Designing a minibinder for a Bacteroidaceae Abi family protein

How can a small protein cover a helical surface where aromatic and aliphatic side chains lie among charged ones, without stranding a charge away from water? That is the problem at this site on an Abi family protein from Bacteroidaceae. Every structure and binding change here is predicted by computation, not confirmed by measurement.

Target sequence: MNSMKKAYTIDQQIARLKSNGMTFDDEEKAKEILLDVGYYRLGFYSFPYEIKFPCLEHRDHQLKPGTTFKSVYDLYEFDTRLRRLLLNALDRIEVNIRTKLIYNISLKYIDDPCWFVNRKYVASKFVNDFEEQVYAVMRKNPIIQRHHANHPGIYAPAWKTIEFMTIGNIILHYMIR

Starting binder: MFFDFDELRELVRNSSPPEFREVISELEENRDDPAYRFVIEVLAAAAKDEDPEIYRRLEKILS

Structure prediction before any mutation:
Amino acid sequence: MNSMKKAYTIDQQIARLKSNGMTFDDEEKAKEILLDVGYYRLGFYSFPYEIKFPCLEHRDHQLKPGTTFKSVYDLYEFDTRLRRLLLNALDRIEVNIRTKLIYNISLKYIDDPCWFVNRKYVASKFVNDFEEQVYAVMRKNPIIQRHHANHPGIYAPAWKTIEFMTIGNIILHYMIR
Amino acid sequence: MFFDFDELRELVRNSSPPEFREVISELEENRDDPAYRFVIEVLAAAAKDEDPEIYRRLEKILS
């Protein structure tokens, strides 16, 4: 955000929005929303209602007739829900890839719960560096800490450990070979 | 403006029709709102090569 802009009180923010043509059904609710969300963040959602939209040059911030604060806030809320859907979809894709990789590799090495550091299947250089470059950060995870409280000196088995590896490390060191 | 275009393409590619149903319903309810029409146009462009069913639904809303 541009730090050169003047600070406005909430009452001044509402007055400025009104001067741009925005109408309000419930000013007290609008004050709450401005405090919670922020004047500049809501401003991104006013842009599609500007008369000059989608022009970015010399914006005068004048709004189309009938533009309400509620419409702008509803658009912000819609965008928030859409972002959560996107994040959920990306999380499911990553989980699905991990699940399939773990399943297929675990079937291949069913008798070795620590196949991911077994030199029969994994490059010796990666195994030598595994503790420092991969596992050390996992030791901070409460799930991994619980394993080591019960089994000191033994790596957590593949089904725990691979969950916390980056997808890049899984692909580079376990699939390409 | 709200989203990176590549993020929208990934959303369309990896969302099923049931997950997108609420989004499409809200866009349709607000089809006369100029901000929502812009969102429909951008999402339709993102869907064009990713999901023909979503693309056709969004174009129908715009028509």

The 63-residue starting binder has no reliable placement on the target. Each variant mutates the best binder so far, called the parent, and is compared with it.

Problem: Are valine 23 to isoleucine and valine 39 to isoleucine likely to hurt the interaction?

Solution: No, predicted binding stays about the same. In this variant, Ile23 of helix 2 meets target Phe78 and Leu82, and Ile39 of helix 3 meets Phe78. These nonpolar contacts bring no clear advantage, so the parent stays.

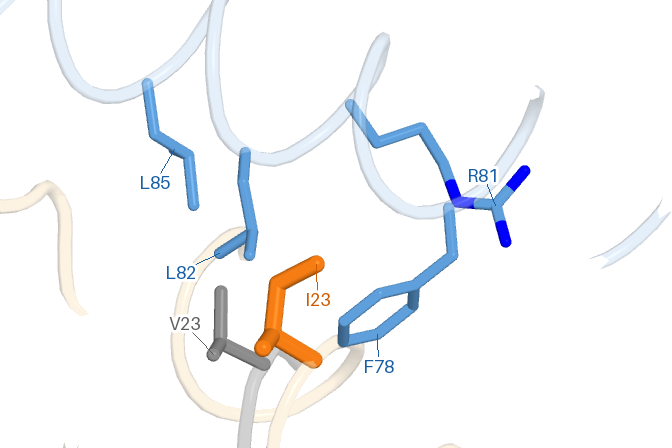
Valine 23 to isoleucine near target Phe78, Arg81, Leu82 and Leu85, with the old side chain gray, the new one orange and the target's residues blue. Each close-up shows one of several predicted models, with close polar atoms joined by dashes; the text counts only contacts that most of the models share.

Problem: Does glutamate 26 to threonine make the association less stable?

Solution: No, predicted stability is about the same. Helix 2 loses a negative charge, but neither version docks convincingly. The mutation is dropped.

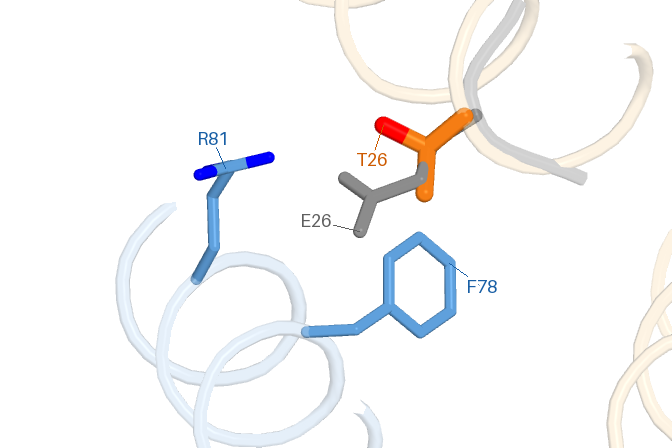
Glutamate 26 to threonine near target Phe78 and Arg81.

Problem: Would glutamate 26 to aspartate with alanine 35 to asparagine be a gain or a loss?

Solution: A predicted loss, and both are discarded. Docking remains uncertain, so contacts offer no explanation. Both new residues generally favor helices less, which might unsettle helices 2 and 3.

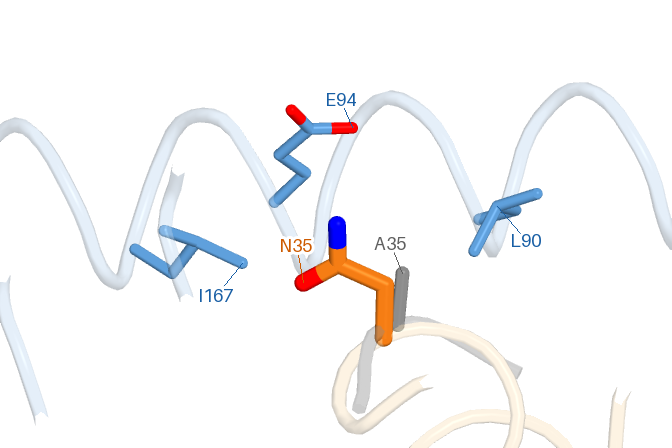
Alanine 35 to asparagine, with the old binder overlaid on the new pose, near target Leu90, Glu94 and Ile167.

Problem: Should I expect leucine 11 to valine with aspartate 33 to arginine to leave binding intact?

Solution: Expect a change for the worse. One shortens a nonpolar side chain in helix 1 and the other reverses a loop charge. Without a dependable pose, neither can be singled out, and neither is kept.

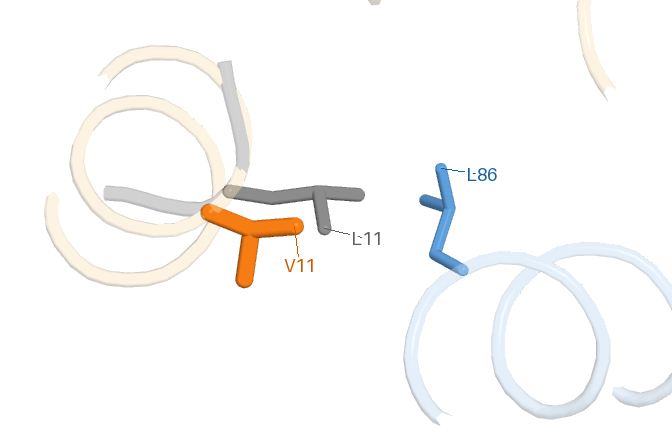
Leucine 11 to valine, with the old binder overlaid on the new pose, near target Leu86.

Problem: How would you describe the impact of valine 23 to isoleucine alone?

Solution: Negligible, by prediction. The extra carbon leaves the binder's placement unresolved, and the parent stays.

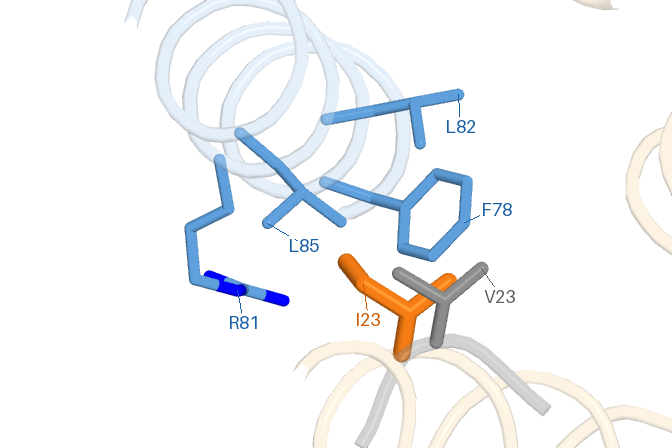
Valine 23 to isoleucine near target Phe78, Arg81, Leu82 and Leu85.

Problem: Are serine 15 to threonine and tyrosine 36 to phenylalanine likely to hurt the interaction?

Solution: No, they are predicted to help, and this variant becomes the parent. A credible pose appears, with Phe36 of helix 3 against target Asp74, Leu75 and Phe78, while loop residue Thr15 grazes target Leu85 and Ala89. Removing the hydroxyl may make the ring easier to bury, though neither mutation is tested alone.

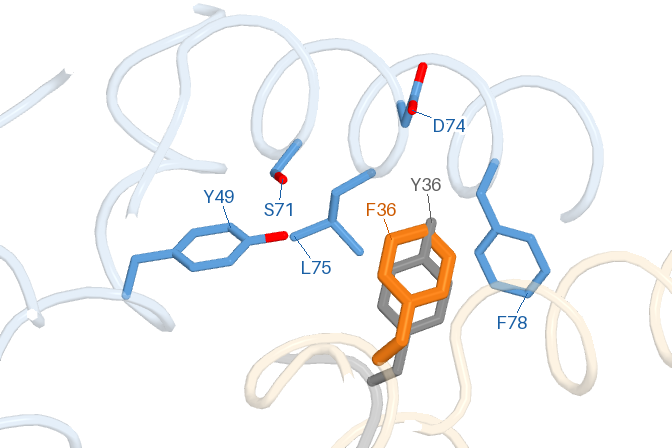
Tyrosine 36 to phenylalanine near target Tyr49, Ser71, Asp74, Leu75 and Phe78.

Problem: Does leucine 27 to lysine make the association less stable?

Solution: Yes, predicted stability falls, and the mutation is rejected. Leu27 of helix 2 rests on target Phe78, whereas the lysine variant has no trustworthy pose. A charge probably suits this nonpolar contact poorly.

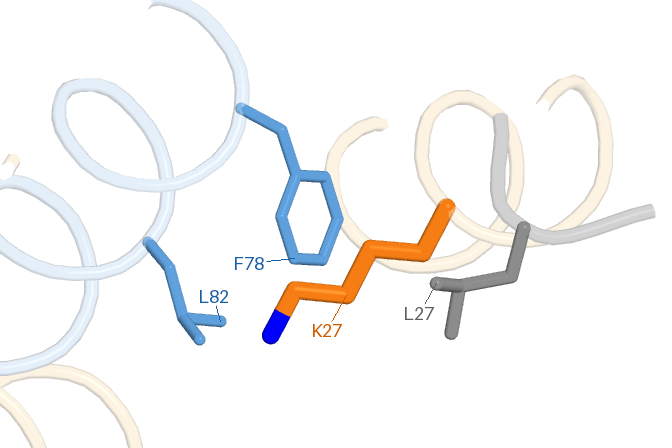
Leucine 27 to lysine, overlaid on the parent's pose, near target Phe78 and Leu82.

Problem: Would alanine 35 to glycine be a gain or a loss?

Solution: A large predicted gain, giving a new parent. Ala35 of helix 3 presses on target Pro48 and Tyr49, while glycine only brushes those residues and Leu75. Binder Phe38 now reaches target Pro48, and binder Phe3 leaves target Asp79. Removing the methyl group may let the helix seat better.

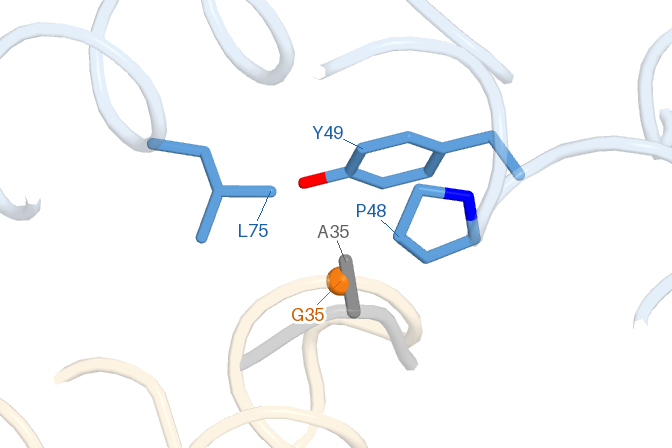
Alanine 35 to glycine near target Pro48, Tyr49 and Leu75.

Problem: Should I expect methionine 1 to tyrosine with aspartate 33 to leucine to leave binding intact?

Solution: Expect much weaker binding, so both are dropped. Met1 lies against target Asp79 and Arg83, but tyrosine finds no lasting contact. Asp33 hydrogen-bonds to target Tyr49 and Ser71, whereas leucine, unable to bond with their hydroxyls, merely leans on Ser71. Either loss could matter.

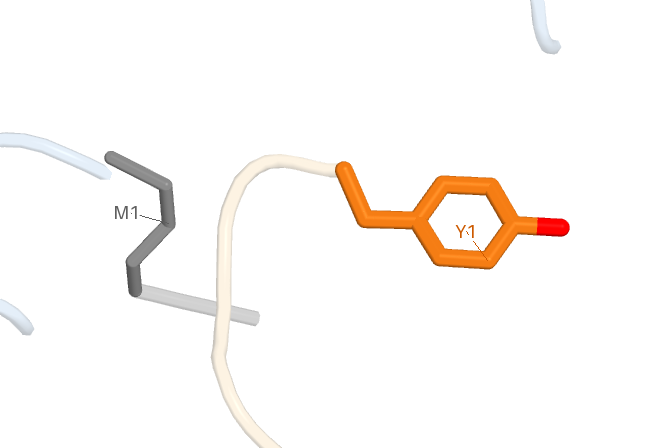
Methionine 1 to tyrosine, with the old binder overlaid on the new pose and no target residue close enough to draw.

Problem: How would you describe the impact of asparagine 14 to histidine with serine 16 to proline?

Solution: Positive, by prediction, and both are carried forward. His14 in helix 1 retains asparagine's contact with target Ile93. Pro16 settles against target Arg92, which serine only skims. Proline may also stiffen the loop, but the credit belongs to the pair.

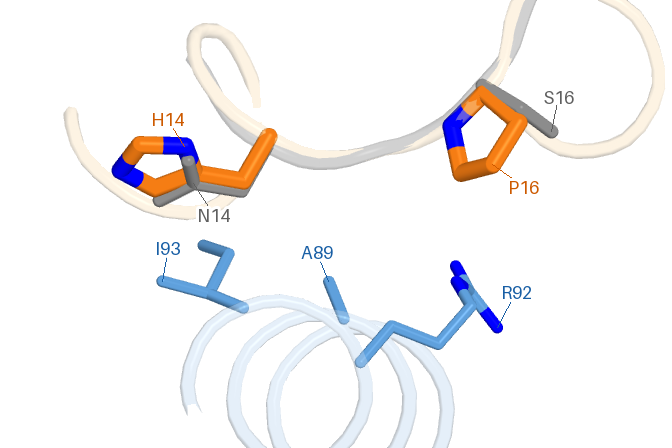
Asparagine 14 to histidine and serine 16 to proline near target Ala89, Arg92 and Ile93.

Problem: Are methionine 1 to alanine and glutamate 7 to proline likely to hurt the interaction?

Solution: Yes, the predicted harm is large, and the parent stays. Met1 lies across target Asp79, Leu82, Arg83 and Leu86, with its backbone hydrogen-bonded to Asp79. Alanine keeps none of this, and binder Phe2 also loses its backbone bond to Asp79. Pro7 still touches target Leu86 but may distort helix 1.

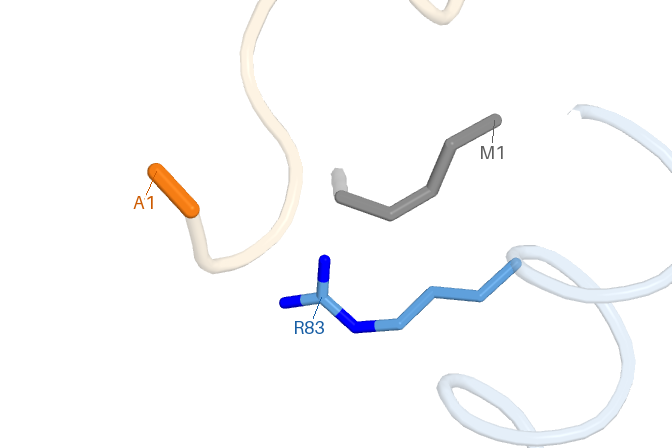
Methionine 1 to alanine, with the old binder overlaid on the new pose, near target Arg83.

Problem: Do glutamate 7 to glutamine and leucine 11 to threonine make the association less stable?

Solution: Yes, it is predicted to weaken, so neither is kept. Leu11 fits against target Leu82, Leu85 and Leu86, which the shorter, polar threonine scarcely reaches. Position 7 also loosens from Leu86. Binder Met1 loses target Asp79 and Leu82, and new contacts by binder Phe2 and Phe3 apparently fail to compensate.

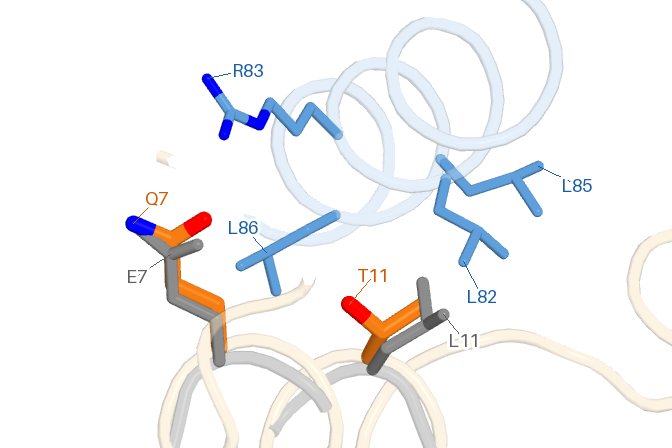
Leucine 11 to threonine and glutamate 7 to glutamine near target Leu82, Arg83, Leu85 and Leu86.

Problem: Would glutamate 41 to arginine be a gain or a loss?

Solution: Neither, by prediction, and the parent stays. Glu41 of helix 3 has no persistent target contact, and arginine only grazes target Phe53. This position seems too peripheral for the charge reversal to matter.

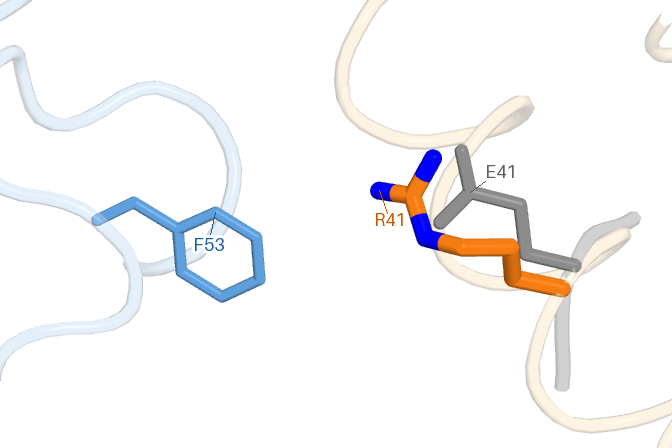
Glutamate 41 to arginine near target Phe53.

Problem: Should I expect aspartate 4 to serine to leave binding intact?

Solution: Expect a large change for the worse, so serine is rejected. Neither side chain steadily touches the target, so the effect seems indirect. Binder Met1 loses its packing on target Asp79, Leu82 and Arg83, while binder Phe2 moves onto target Pro48 and Phe3 onto Leu82 and Arg83. Asp4 may help hold the N-terminal loop in shape.

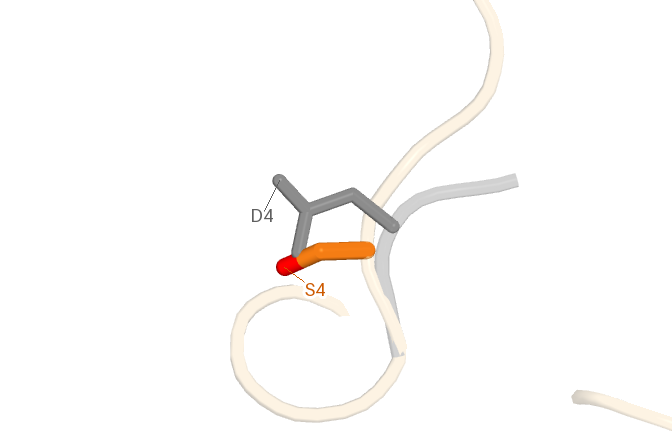
Aspartate 4 to serine, with no target residue close enough to draw.

Problem: How would you describe the impact of proline 16 to glycine with phenylalanine 38 to isoleucine?

Solution: Strongly negative, by prediction, and both are discarded. In the parent, Pro16 meets target Arg92, and Phe38 meets target Pro48 and Phe53. The variant no longer docks reliably, perhaps because of a floppier loop, the missing aromatic ring, or both.

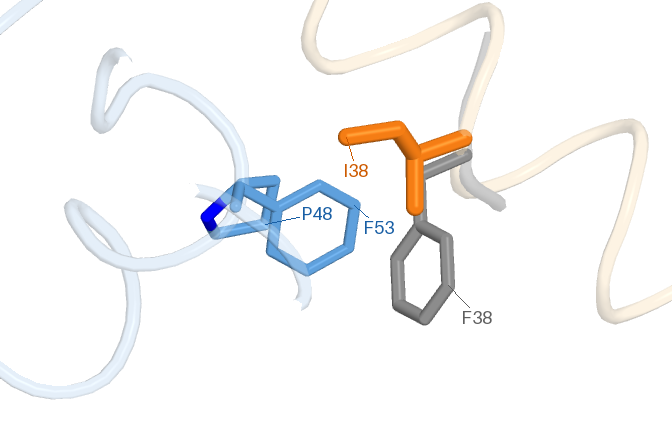
Phenylalanine 38 to isoleucine, overlaid on the parent's pose, near target Pro48 and Phe53.

Problem: Is phenylalanine 38 to valine likely to hurt the interaction?

Solution: Yes, predicted binding is far worse, and the parent stays. Valine still touches target Pro48 and Phe53, but probably covers their rings less well than phenylalanine. Binder Met1 also shifts from target Asp79 and Leu82 to Phe44, losing its backbone hydrogen bond.

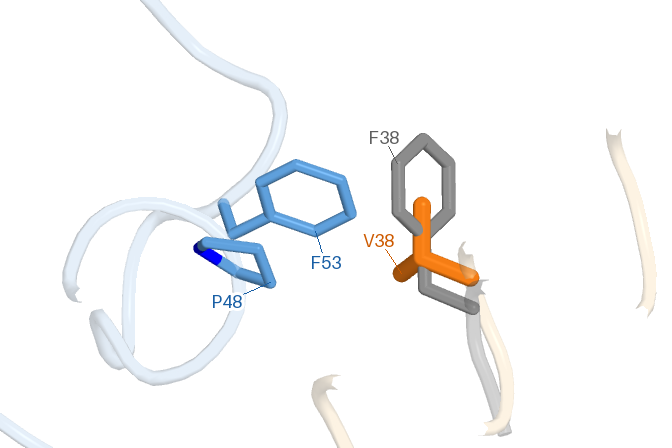
Phenylalanine 38 to valine near target Pro48 and Phe53.

The best design carries Thr15, Phe36, Gly35, His14 and Pro16. It has a confidently modelled interface and is predicted to bind far better than the start.

Final binder: MFFDFDELRELVRHTPPPEFREVISELEENRDDPGFRFVIEVLAAAAKDEDPEIYRRLEKILS

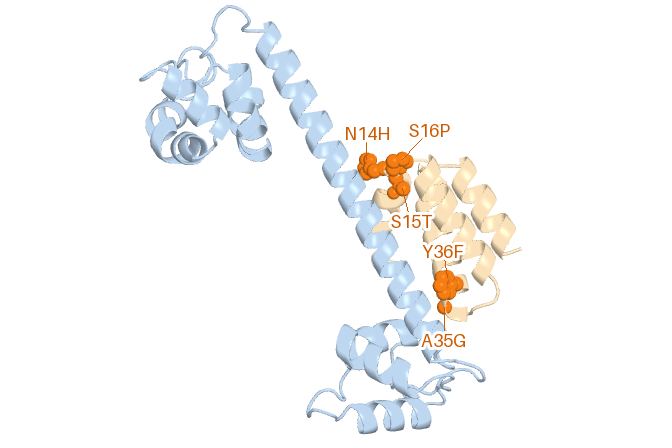
The final complex, with the target pale blue, the binder pale orange and side chains that differ from the start as orange spheres.

The predictions favor nonpolar cover for the target's helical face: binder Leu11 on target Leu82, Leu85 and Leu86, and binder Val23, Leu27 and Phe36 around target Phe78. Near target Pro48 and Phe53, they favor an aromatic ring at binder position 38, with glycine nearby at 35. At the N-terminus, they favor a long, flexible Met1, backbone hydrogen bonds to target Asp79, and Phe2 and Phe3 against target Tyr45, seemingly supported by Asp4.

Polar partners complete the modelled interface. Binder Asp33 bonds to target Tyr49 and Ser71, while binder Glu19 and Glu26 form salt bridges with target Arg92 and Arg81, respectively. Binder His14 and Pro16, favored as a pair, cover target Ile93 and Arg92.

The predictions argue against lysine at binder position 27, a smaller aliphatic residue at 38 and serine at 4. Replacing Met1, Leu11 or Asp33 also looks unfavorable, though each is changed only alongside another mutation.